# A Nanobody Against a Bacterial Thioesterase Domain

The surface we are covering consists mostly of helices and loops near the N-terminus of a thioesterase domain-containing protein from a Deltaproteobacteria bacterium.

Target: MSTPMSELVAQLVKLNPEARASAINAFSGGLDAHLGLRFTWCDQDKVIATLTAQQEHTQVYGLVHGGVYCSMVEAVGSCGSAMRHLPSGRLPVGVKNQTEFRRGVRAGTILTATGIPSETTEDGSTWQVEITDPSGRLCASGRLTTRALPPGTPVGGKALRLPTSGS

Starting nanobody: QVQLVESGGGLVQAGGSLRLSCAASGYTADLYWVGWYRQAPGKERELVAGIGSTSGDQYYADSVKGRFTISRDNAKNTVYLQMNSLKPEDTAVYYCAAGPGSNWFSIYWGQGTQVTVSS

Structure prediction before any mutation:
């Protein structure tokens, strides 16, 4: 039985980085989609995503919530780690997100998160992520560390498995 | 568990149109995306089109842009692929796939429907 996740990654690898980002957006959901995060570039050495700040992203003082910055670091770092580790059949999971908040922004600001790998081994990778405003000013910087787990490794008390075809 | 059933395949002349349907049944709550793949004889399976349920973002392979349109009818739990201006190179088995966007390990596949485009 081939692994459907591996087949999906094999299809994505054939695309140029912008088309790959477009496909990832169409096949993503959950928190990233609810936040309005959009990937614009995705390859094994660089990931770029944007988020246009809206009122629902703000905290009680009217500035973008620090958790939004953390979520952008998580998404960009996880995408990059997936591009590096899924072709080998290893399942990346986040183990540490360290995000520093440098500048508050208000609704209407387009935030750009740019991630590059800083360390990659068989067993995981670390991605550095910088989040900037349209003027290029640094709003937050972060680092996501992942572990690339073999299939079947328990996470949260459950084994991670690649899905099979047919239900 | 979720089941996906494709329909609408068949034989059509070049330049013609077909509409494929992917009906989802079973426990379908929170499916976040649906995609169409195709596999021609002797070729690798390729991603053709996709639609996100939350974002509404759409993806099309370059080979089908402008000719194929993906759409969703939430009331019927059905996703459609409208295929216009069909070419012999579109001949393939077309597969529907779906899953939650936040859970990369849960991908459901249909059994496929044959599309044959004669010259």
């Amino acid at each position: 039985m081939s692994t459907p996740m591996s087949e999906l990654v094999a299809q994505l690898v054939k695309l140029n980085p912008e088309a790959r980002a477009s496909a990832i957006n169409a096949f993503s959901g959950g928190l990233d989609a609810h936040l309005g995060l959009r990937f614009t570039w995705c390859d094994q050495d660089k990931v770029i995503a944007t988020l246009t700040a809206q009122q629902e992203h703000t905290q009680v003082y009217g500035l973008v919530h620090g958790g939004v910055y953390c979520s952008m670091v998580e998404a960009v770092g996880s995408c990059g780690s997936a591009m590096r580790h899924l072709p080998s059949g290893r399942l990346p999971v986040g183990v540490k997100n360290q995000t520093e908040f440098r500048r508050g922004v208000r609704a209407g600001t387009i935030l750009t998160a740019t991630g590059i790998p800083s360390e990659t081994t068989e067993d995981g990778s670390t991605w550095q992520v910088e989040i900037t405003d349209p003027s290029g000013r640094l709003c937050a910087s972060g680092r996501l560390t992942t572990r690339a787990l073999p299939p079947g490794t328990p996470v949260g008390g459950k084994a991670l498995r690649l899905p099979t075809s047919g239900s | 568990q979720v089941q996906l059933v494709e329909s609408g395949g068949g034989l059509v002349q070049a330049g013609g149109s077909l509409r494929l349907s992917c009906a989802a049944s079973g426990y379908t709550a929170d499916l976040y995306w649906v995609g169409w793949y195709r596999q021609a004889p002797g070729k690798e399976r390729e991603l053709v089109a996709g639609i996100g349920s939350t974002s509404g973002d759409q993806y099309y392979a370059d080979s089908v842009k402008g000719r194929f349109t993906i759409s969703r009818d939430n009331a019927k739990n059905t996703v459609y692929l409208q295929m216009n201006s069909l070419k012999p190179e579109d001949t393939a088995v077309y597969y529907c796939a779906a899953g939650p966007g936040s859970n990369w390990f849960s991908i459901y596949w249909g059994q496929g429907t044959q599309v044959t485009v004669s010259s």

Every structure and outcome here comes from computation, not from the bench. Numbering is sequential along each chain, with no antibody scheme. Each variant is built on the incumbent, the best design so far, and judged against it.

## The CDR loops around target Ala26 and Phe27

For binding to the target, G52L is predicted to be very harmful. Gly52, in CDR2, makes a backbone-to-backbone hydrogen bond with target Ala26, and with leucine the nanobody has no reliable placement. A greasy side chain may sit badly against this polar backbone.

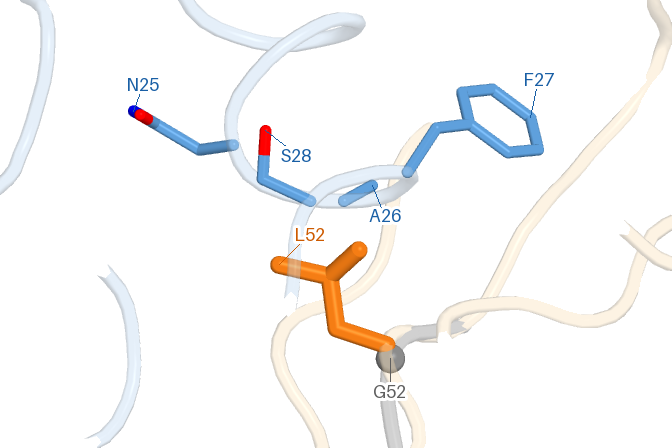
G52L near target Asn25 to Ser28, laid onto the earlier pose, with the old side chain gray, the new one orange and target residues blue. In every panel, a dashed line is a polar contact in that particular model; the text counts only contacts that most of the models share.

The D57W, Y59I, G101Q, W104V variant loses much of its predicted affinity. In CDR2, Asp57 forms a salt bridge with target Arg38, which tryptophan cannot do, and Tyr59 rests on target Leu15, Ser22 and Ala23. The CDR3 pair make only light contact. No dependable pose emerges, and the blame cannot be divided.

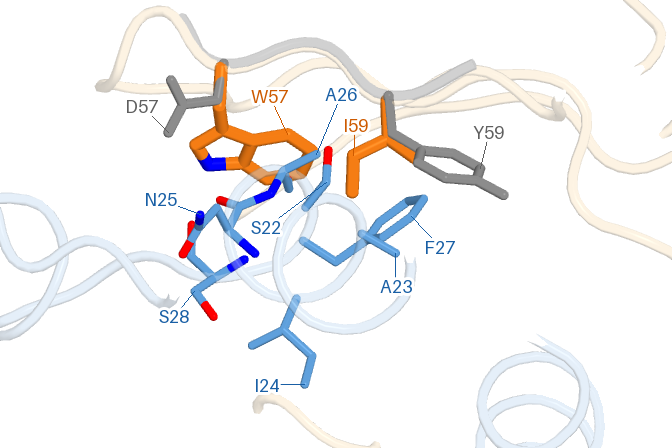
Y59I and D57W laid onto the earlier pose, beside target Ser22 to Ser28.

G35Y with I107F is worth a look, because it severely impairs modelled binding. Gly35 in CDR1 grazes target Phe27, and Ile107 in CDR3 grazes target Met5 and Leu8. The pose becomes uncertain, perhaps because a ring at 35 crowds Phe27.

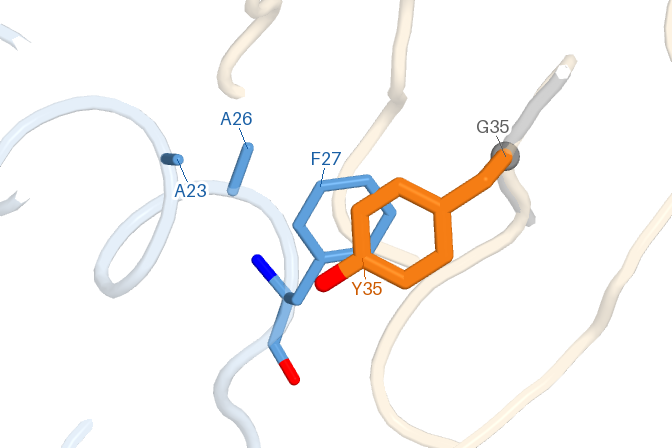
G35Y laid onto the earlier pose, near target Ala23, Ala26 and Phe27.

Binding-wise, the Y32R variant is computed to be badly impaired. Tyr32 in CDR1 only brushes target Gly29 and Gly30, which hardly explains why arginine leaves the complex unsettled.

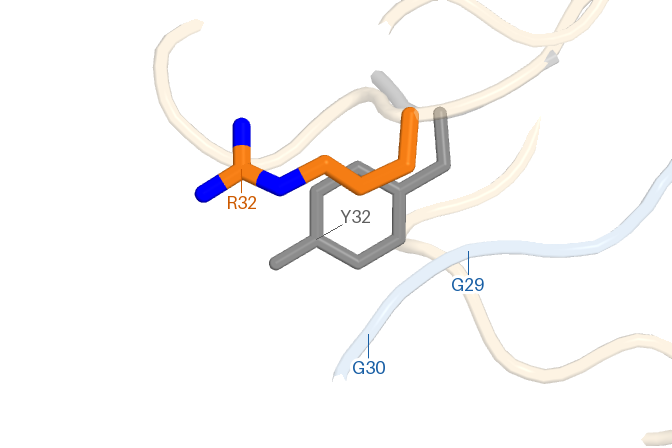
Y32R beside target Gly29 and Gly30.

For binding, G52W, T54S, Q58F and S106L together are predicted to be very harmful. In CDR2, Thr54 leans on target Ala33 and Gln58 skims target Ser22 and Ala26, while CDR3's Ser106 has no steady partner. No trustworthy pose remains, and another hydrophobe at 52 is a plausible suspect.

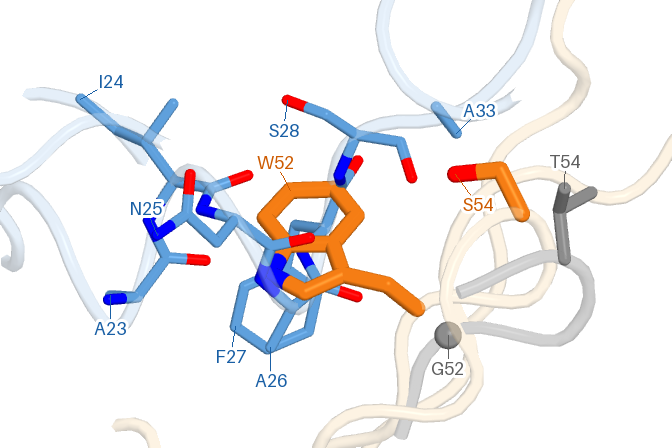
G52W and T54S laid onto the earlier pose, near target Ala23 to Ser28 and Ala33.

The W33G, G52V, Y59W, F105V variant loses a great deal of computed affinity. It strips away the rings that CDR1's Trp33 sets against target Phe27 and CDR3's Phe105 against target Leu91 and Leu162, while enlarging both CDR2 residues. The placement is unreliable, and any of them could be responsible.

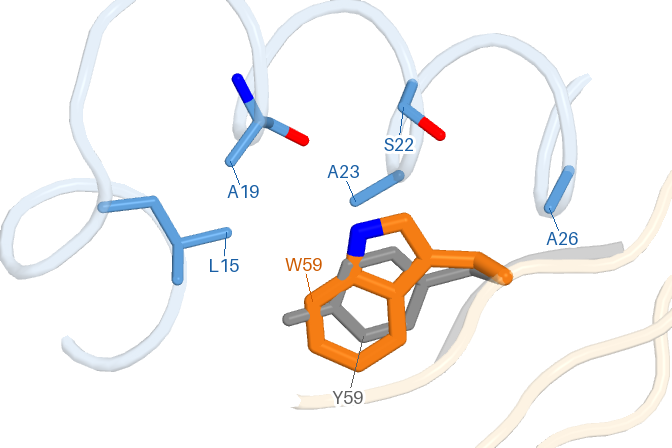
Y59W laid onto the earlier pose, by target Leu15, Ala19, Ser22, Ala23 and Ala26.

W33F with D57E sharply impairs predicted binding. Both changes look conservative, yet the pose is in doubt. The longer acid may meet target Arg38 poorly, or the smaller ring may fit target Phe27 differently.

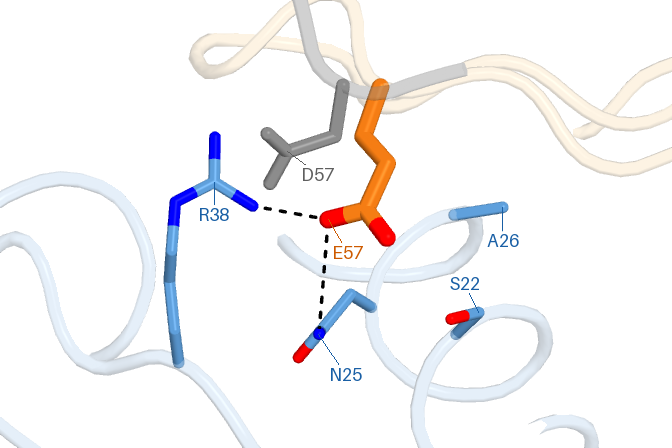
D57E near target Ser22, Asn25, Ala26 and Arg38.

Binding-wise, the S102G, W104T variant is modelled as impaired. In CDR3, Ser102 lies lightly against target Gly29 and Gly30, and Trp104 against target Met5. Such faint contacts do not account for losing a credible pose.

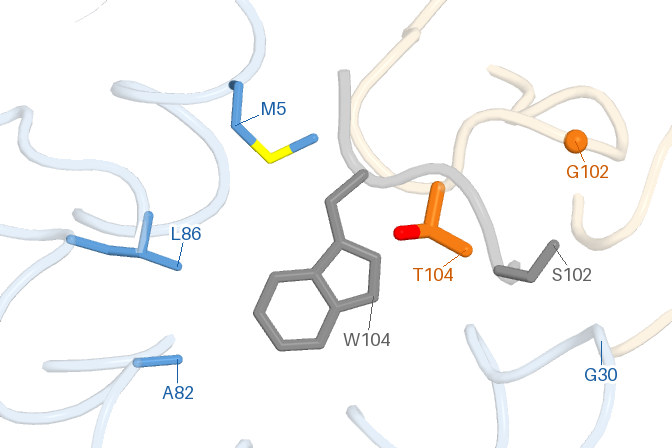
W104T and S102G with target Met5, Gly30, Ala82 and Leu86.

For binding, G35Q, I51Q, D57G and Y59W are jointly predicted to be very harmful. Gly35 and CDR2's Ile51 just reach target Phe27 and Ala26, respectively. Glycine at 57 gives up the charge that pairs with target Arg38, and Tyr59's packing is at stake too. With no settled complex, we cannot separate these effects.

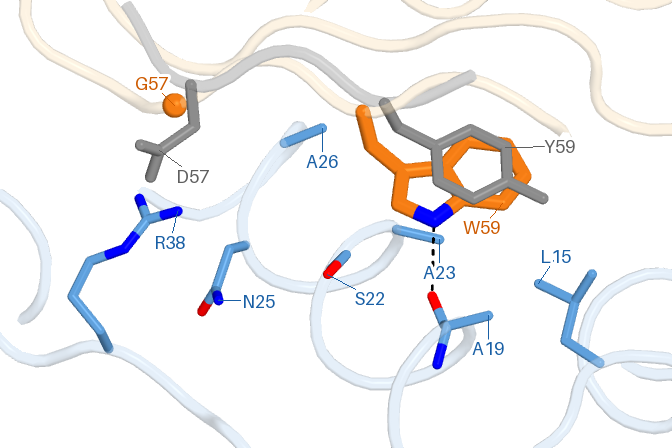
Y59W and D57G near target Leu15, Ala19, Ser22, Ala23, Asn25, Ala26 and Arg38.

## Side chains facing the target's helices

The S102L variant keeps its predicted affinity. Where serine grazed the target's glycines, leucine packs against target Ile24 and Phe27. Binder Tyr32 also picks up target Ser28, and binder Tyr59 picks up Phe27. The extra contact brings no clear advantage, so the incumbent stays.

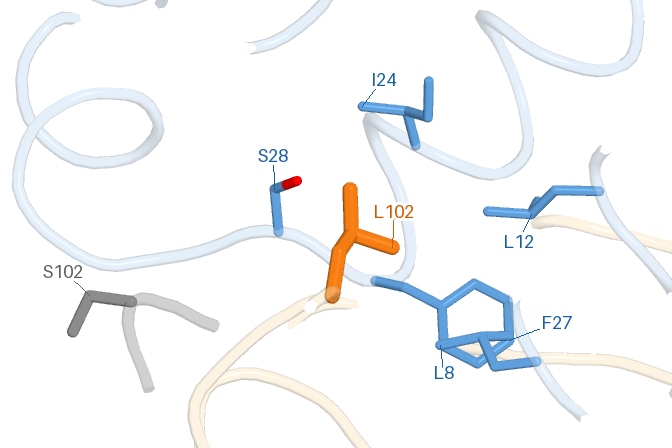
S102L near target Leu8, Leu12, Ile24, Phe27 and Ser28, with the old binder laid onto the new pose.

Y59F with F105M is worth a look, because it leaves computed binding about where it was. Phe59 keeps tyrosine's partners and adds target Ala19, suggesting the hydroxyl is dispensable. Met105 holds target Leu162 and trades Leu91 for Met5, Arg161 and Pro163. Elsewhere, binder Ile107 gains target Pro4, while binder Arg45 and Thr54 lose their packing on target Glu7 and Ala33. Neither change is kept.

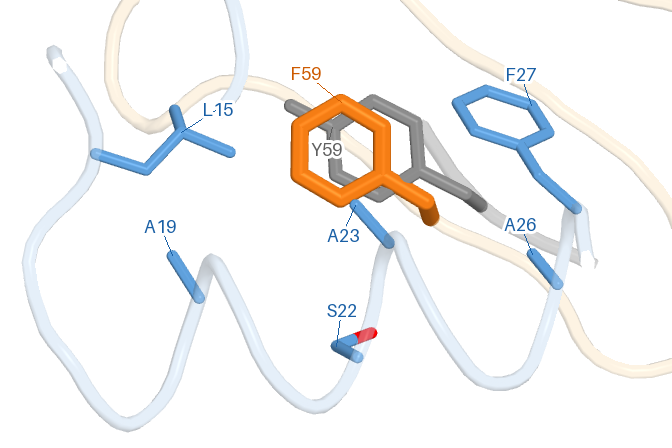
Y59F among target Leu15, Ala19, Ser22, Ala23, Ala26 and Phe27.

Binding-wise, the G50Y variant is predicted to be severely impaired. Gly50 in CDR2 lies just against target Ala26 and Phe27. Tyrosine yields no convincing pose, probably because there is no room for a ring.

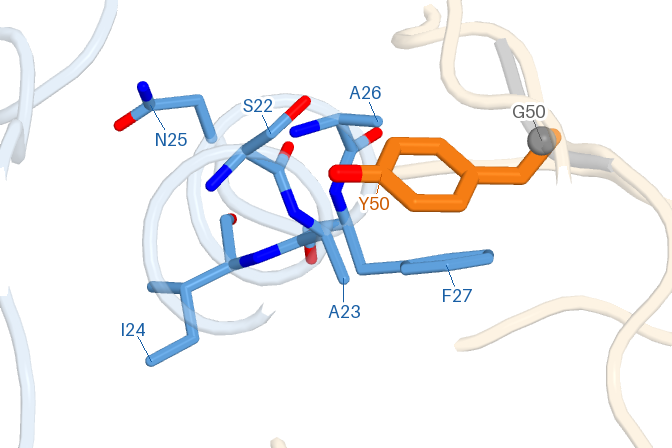
G50Y laid onto the earlier pose, against target Ser22 to Phe27.

For binding, W33S with Q58T is predicted to be beneficial. Ser33 still packs on target Phe27, so that contact does not require a large ring. Thr58 makes a backbone hydrogen bond to target Ser22, which glutamine only skimmed. The pair shares the credit, and this variant becomes the incumbent.

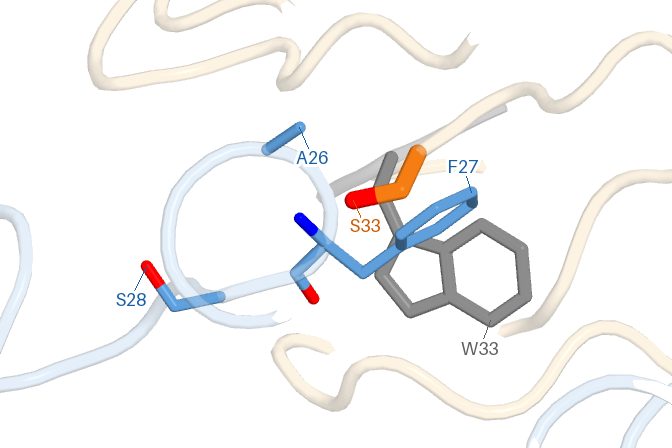
W33S beside target Ala26, Phe27 and Ser28.

## The target's N-terminus and the CDR2 contact patch

The Y108D variant gains substantially in predicted affinity. This CDR3 position only brushes target Pro4, before and after. Binder Pro100 now meets target Phe27, while binder Tyr59, Trp104 and Phe105 lose target Ala19, Leu12 and Leu162, respectively. The loop may be settling differently, but the contacts do not explain the gain. We carry Asp108 forward.

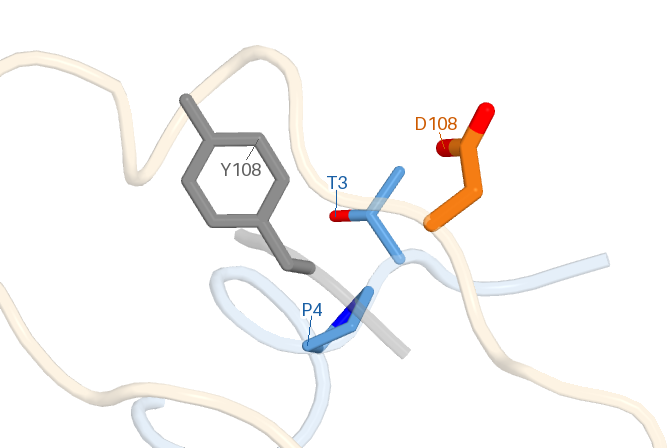
Y108D near target Thr3 and Pro4, with the old binder laid onto the new pose.

The combination Y32N, G52N, S106F and I107F improves modelled binding. Asn52 retains the backbone bond to target Ala26, packs against it, and hydrogen-bonds to the backbone of target Asn25 and Ser28, and to the Ser28 side chain. An amide may suit this polar spot where hydrophobes did not, though the surrounding design now differs too. Phe106, replacing an unengaged serine, covers hydrophobic target Pro4, Met5, Leu8 and Phe27. Position 32 still lacks a steady partner, and 107 still just grazes Pro4. Binder Thr54 regains target Ala33, while binder Ser33 loses a hydrogen bond to Phe27's backbone. No change is isolated, and all four enter the incumbent.

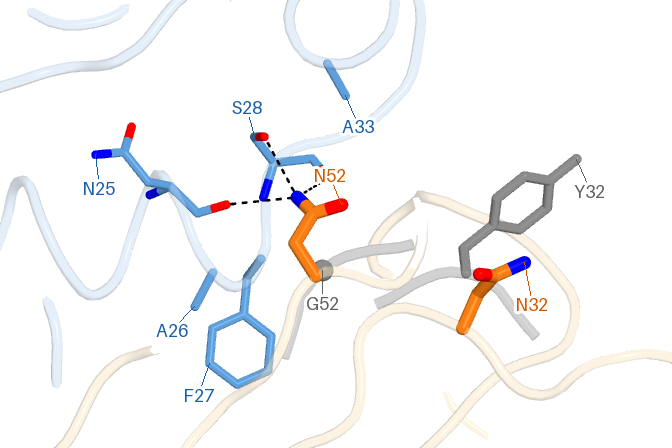
G52N and Y32N near target Asn25 to Ser28 and Ala33.

Binding-wise, the G50F, Y59L variant is computed to be badly impaired, with no dependable pose. It again puts a ring into the apparently tight space by target Ala26 and Phe27, and removes the ring lying across target Leu15, Ala19, Ser22 and Ala23.

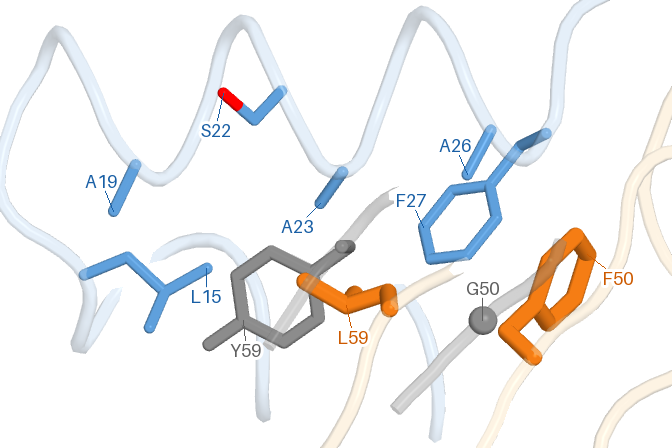
Y59L and G50F by target Leu15, Ala19, Ser22, Ala23, Ala26 and Phe27.

For binding, Y59W alone is predicted to be very harmful. Tryptophan keeps target Leu15, Ser22 and Ala23 but loses Ala19, while binder Ser33 recovers its bond to target Phe27's backbone. Those small shifts hardly explain the drop, although the larger ring may fit poorly.

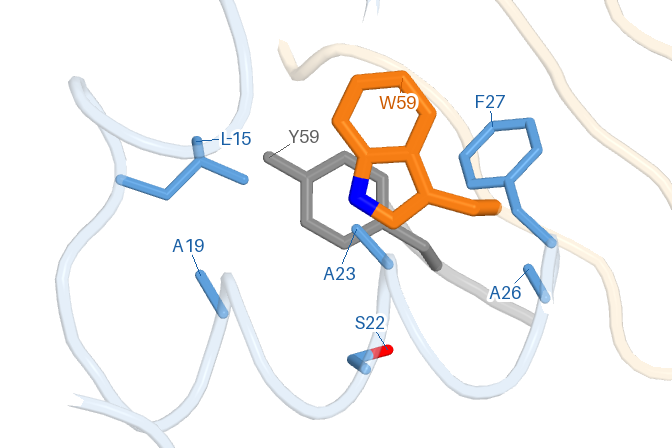
Y59W among target Leu15, Ala19, Ser22, Ala23, Ala26 and Phe27.

The S55T, F105G variant keeps its expected affinity. In CDR2, Thr55 packs on target Ala33, where serine grazed target Asn25, and binder Asn32 gains a hydrogen bond to target Ser28's backbone. Position 105 has no steady contact either way, which may be why its ring can go. The incumbent stands.

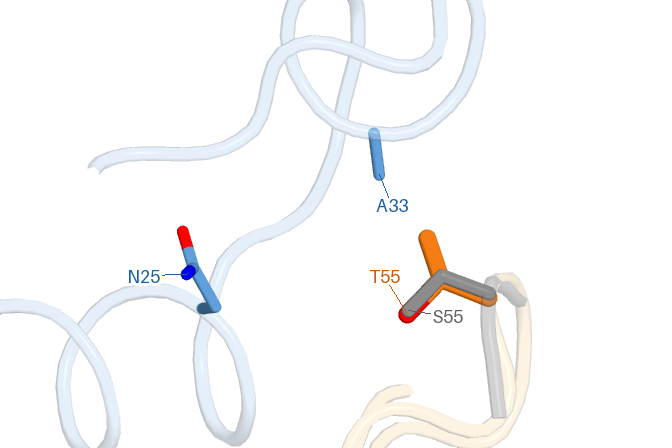
S55T near target Asn25 and Ala33.

## The whole interface

The best design carries Y32N, W33S, G52N, Q58T, S106F, I107F and Y108D. It is predicted to bind far better than the start, with a confidently modelled interface.

Final nanobody: QVQLVESGGGLVQAGGSLRLSCAASGYTADLNSVGWYRQAPGKERELVAGINSTSGDTYYADSVKGRFTISRDNAKNTVYLQMNSLKPEDTAVYYCAAGPGSNWFFFDWGQGTQVTVSS

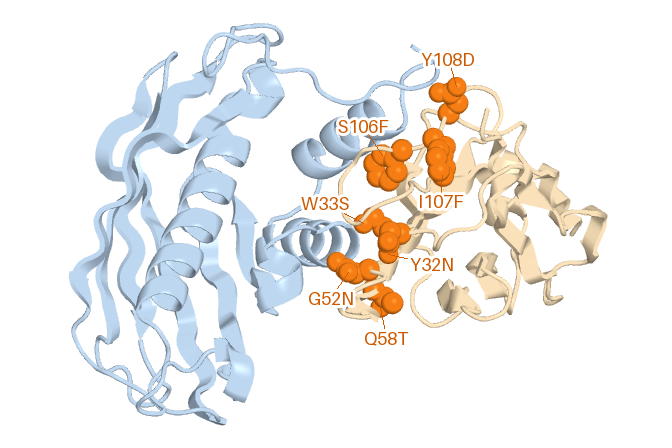
The final complex, with the target pale blue, the binder pale orange and side chains that differ from the start as orange spheres.

So what does this target want? The predictions favor hydrophobic cover around its Leu8 and Phe27, supplied by binder Trp104 and Phe106, and a polar partner for its Asn25 to Ser28, supplied by binder Asn52. They favor keeping binder Asp57 opposite target Arg38, and tyrosine or perhaps phenylalanine at 59. The favored design also has small polar residues at 33 and 58, and aspartate at 108 for reasons that remain unclear.

The framework contributes as well: binder Glu44 pairs with target Lys14, Arg45 and Leu47 make backbone hydrogen bonds to target Gln11, Tyr37 rests on target Glu7, and Trp109 covers the target's N-terminus.

The predictions argue against rings at binder position 50, leucine and probably other hydrophobes at 52, tryptophan at 59, arginine at 32 and, less certainly, bulk at 35.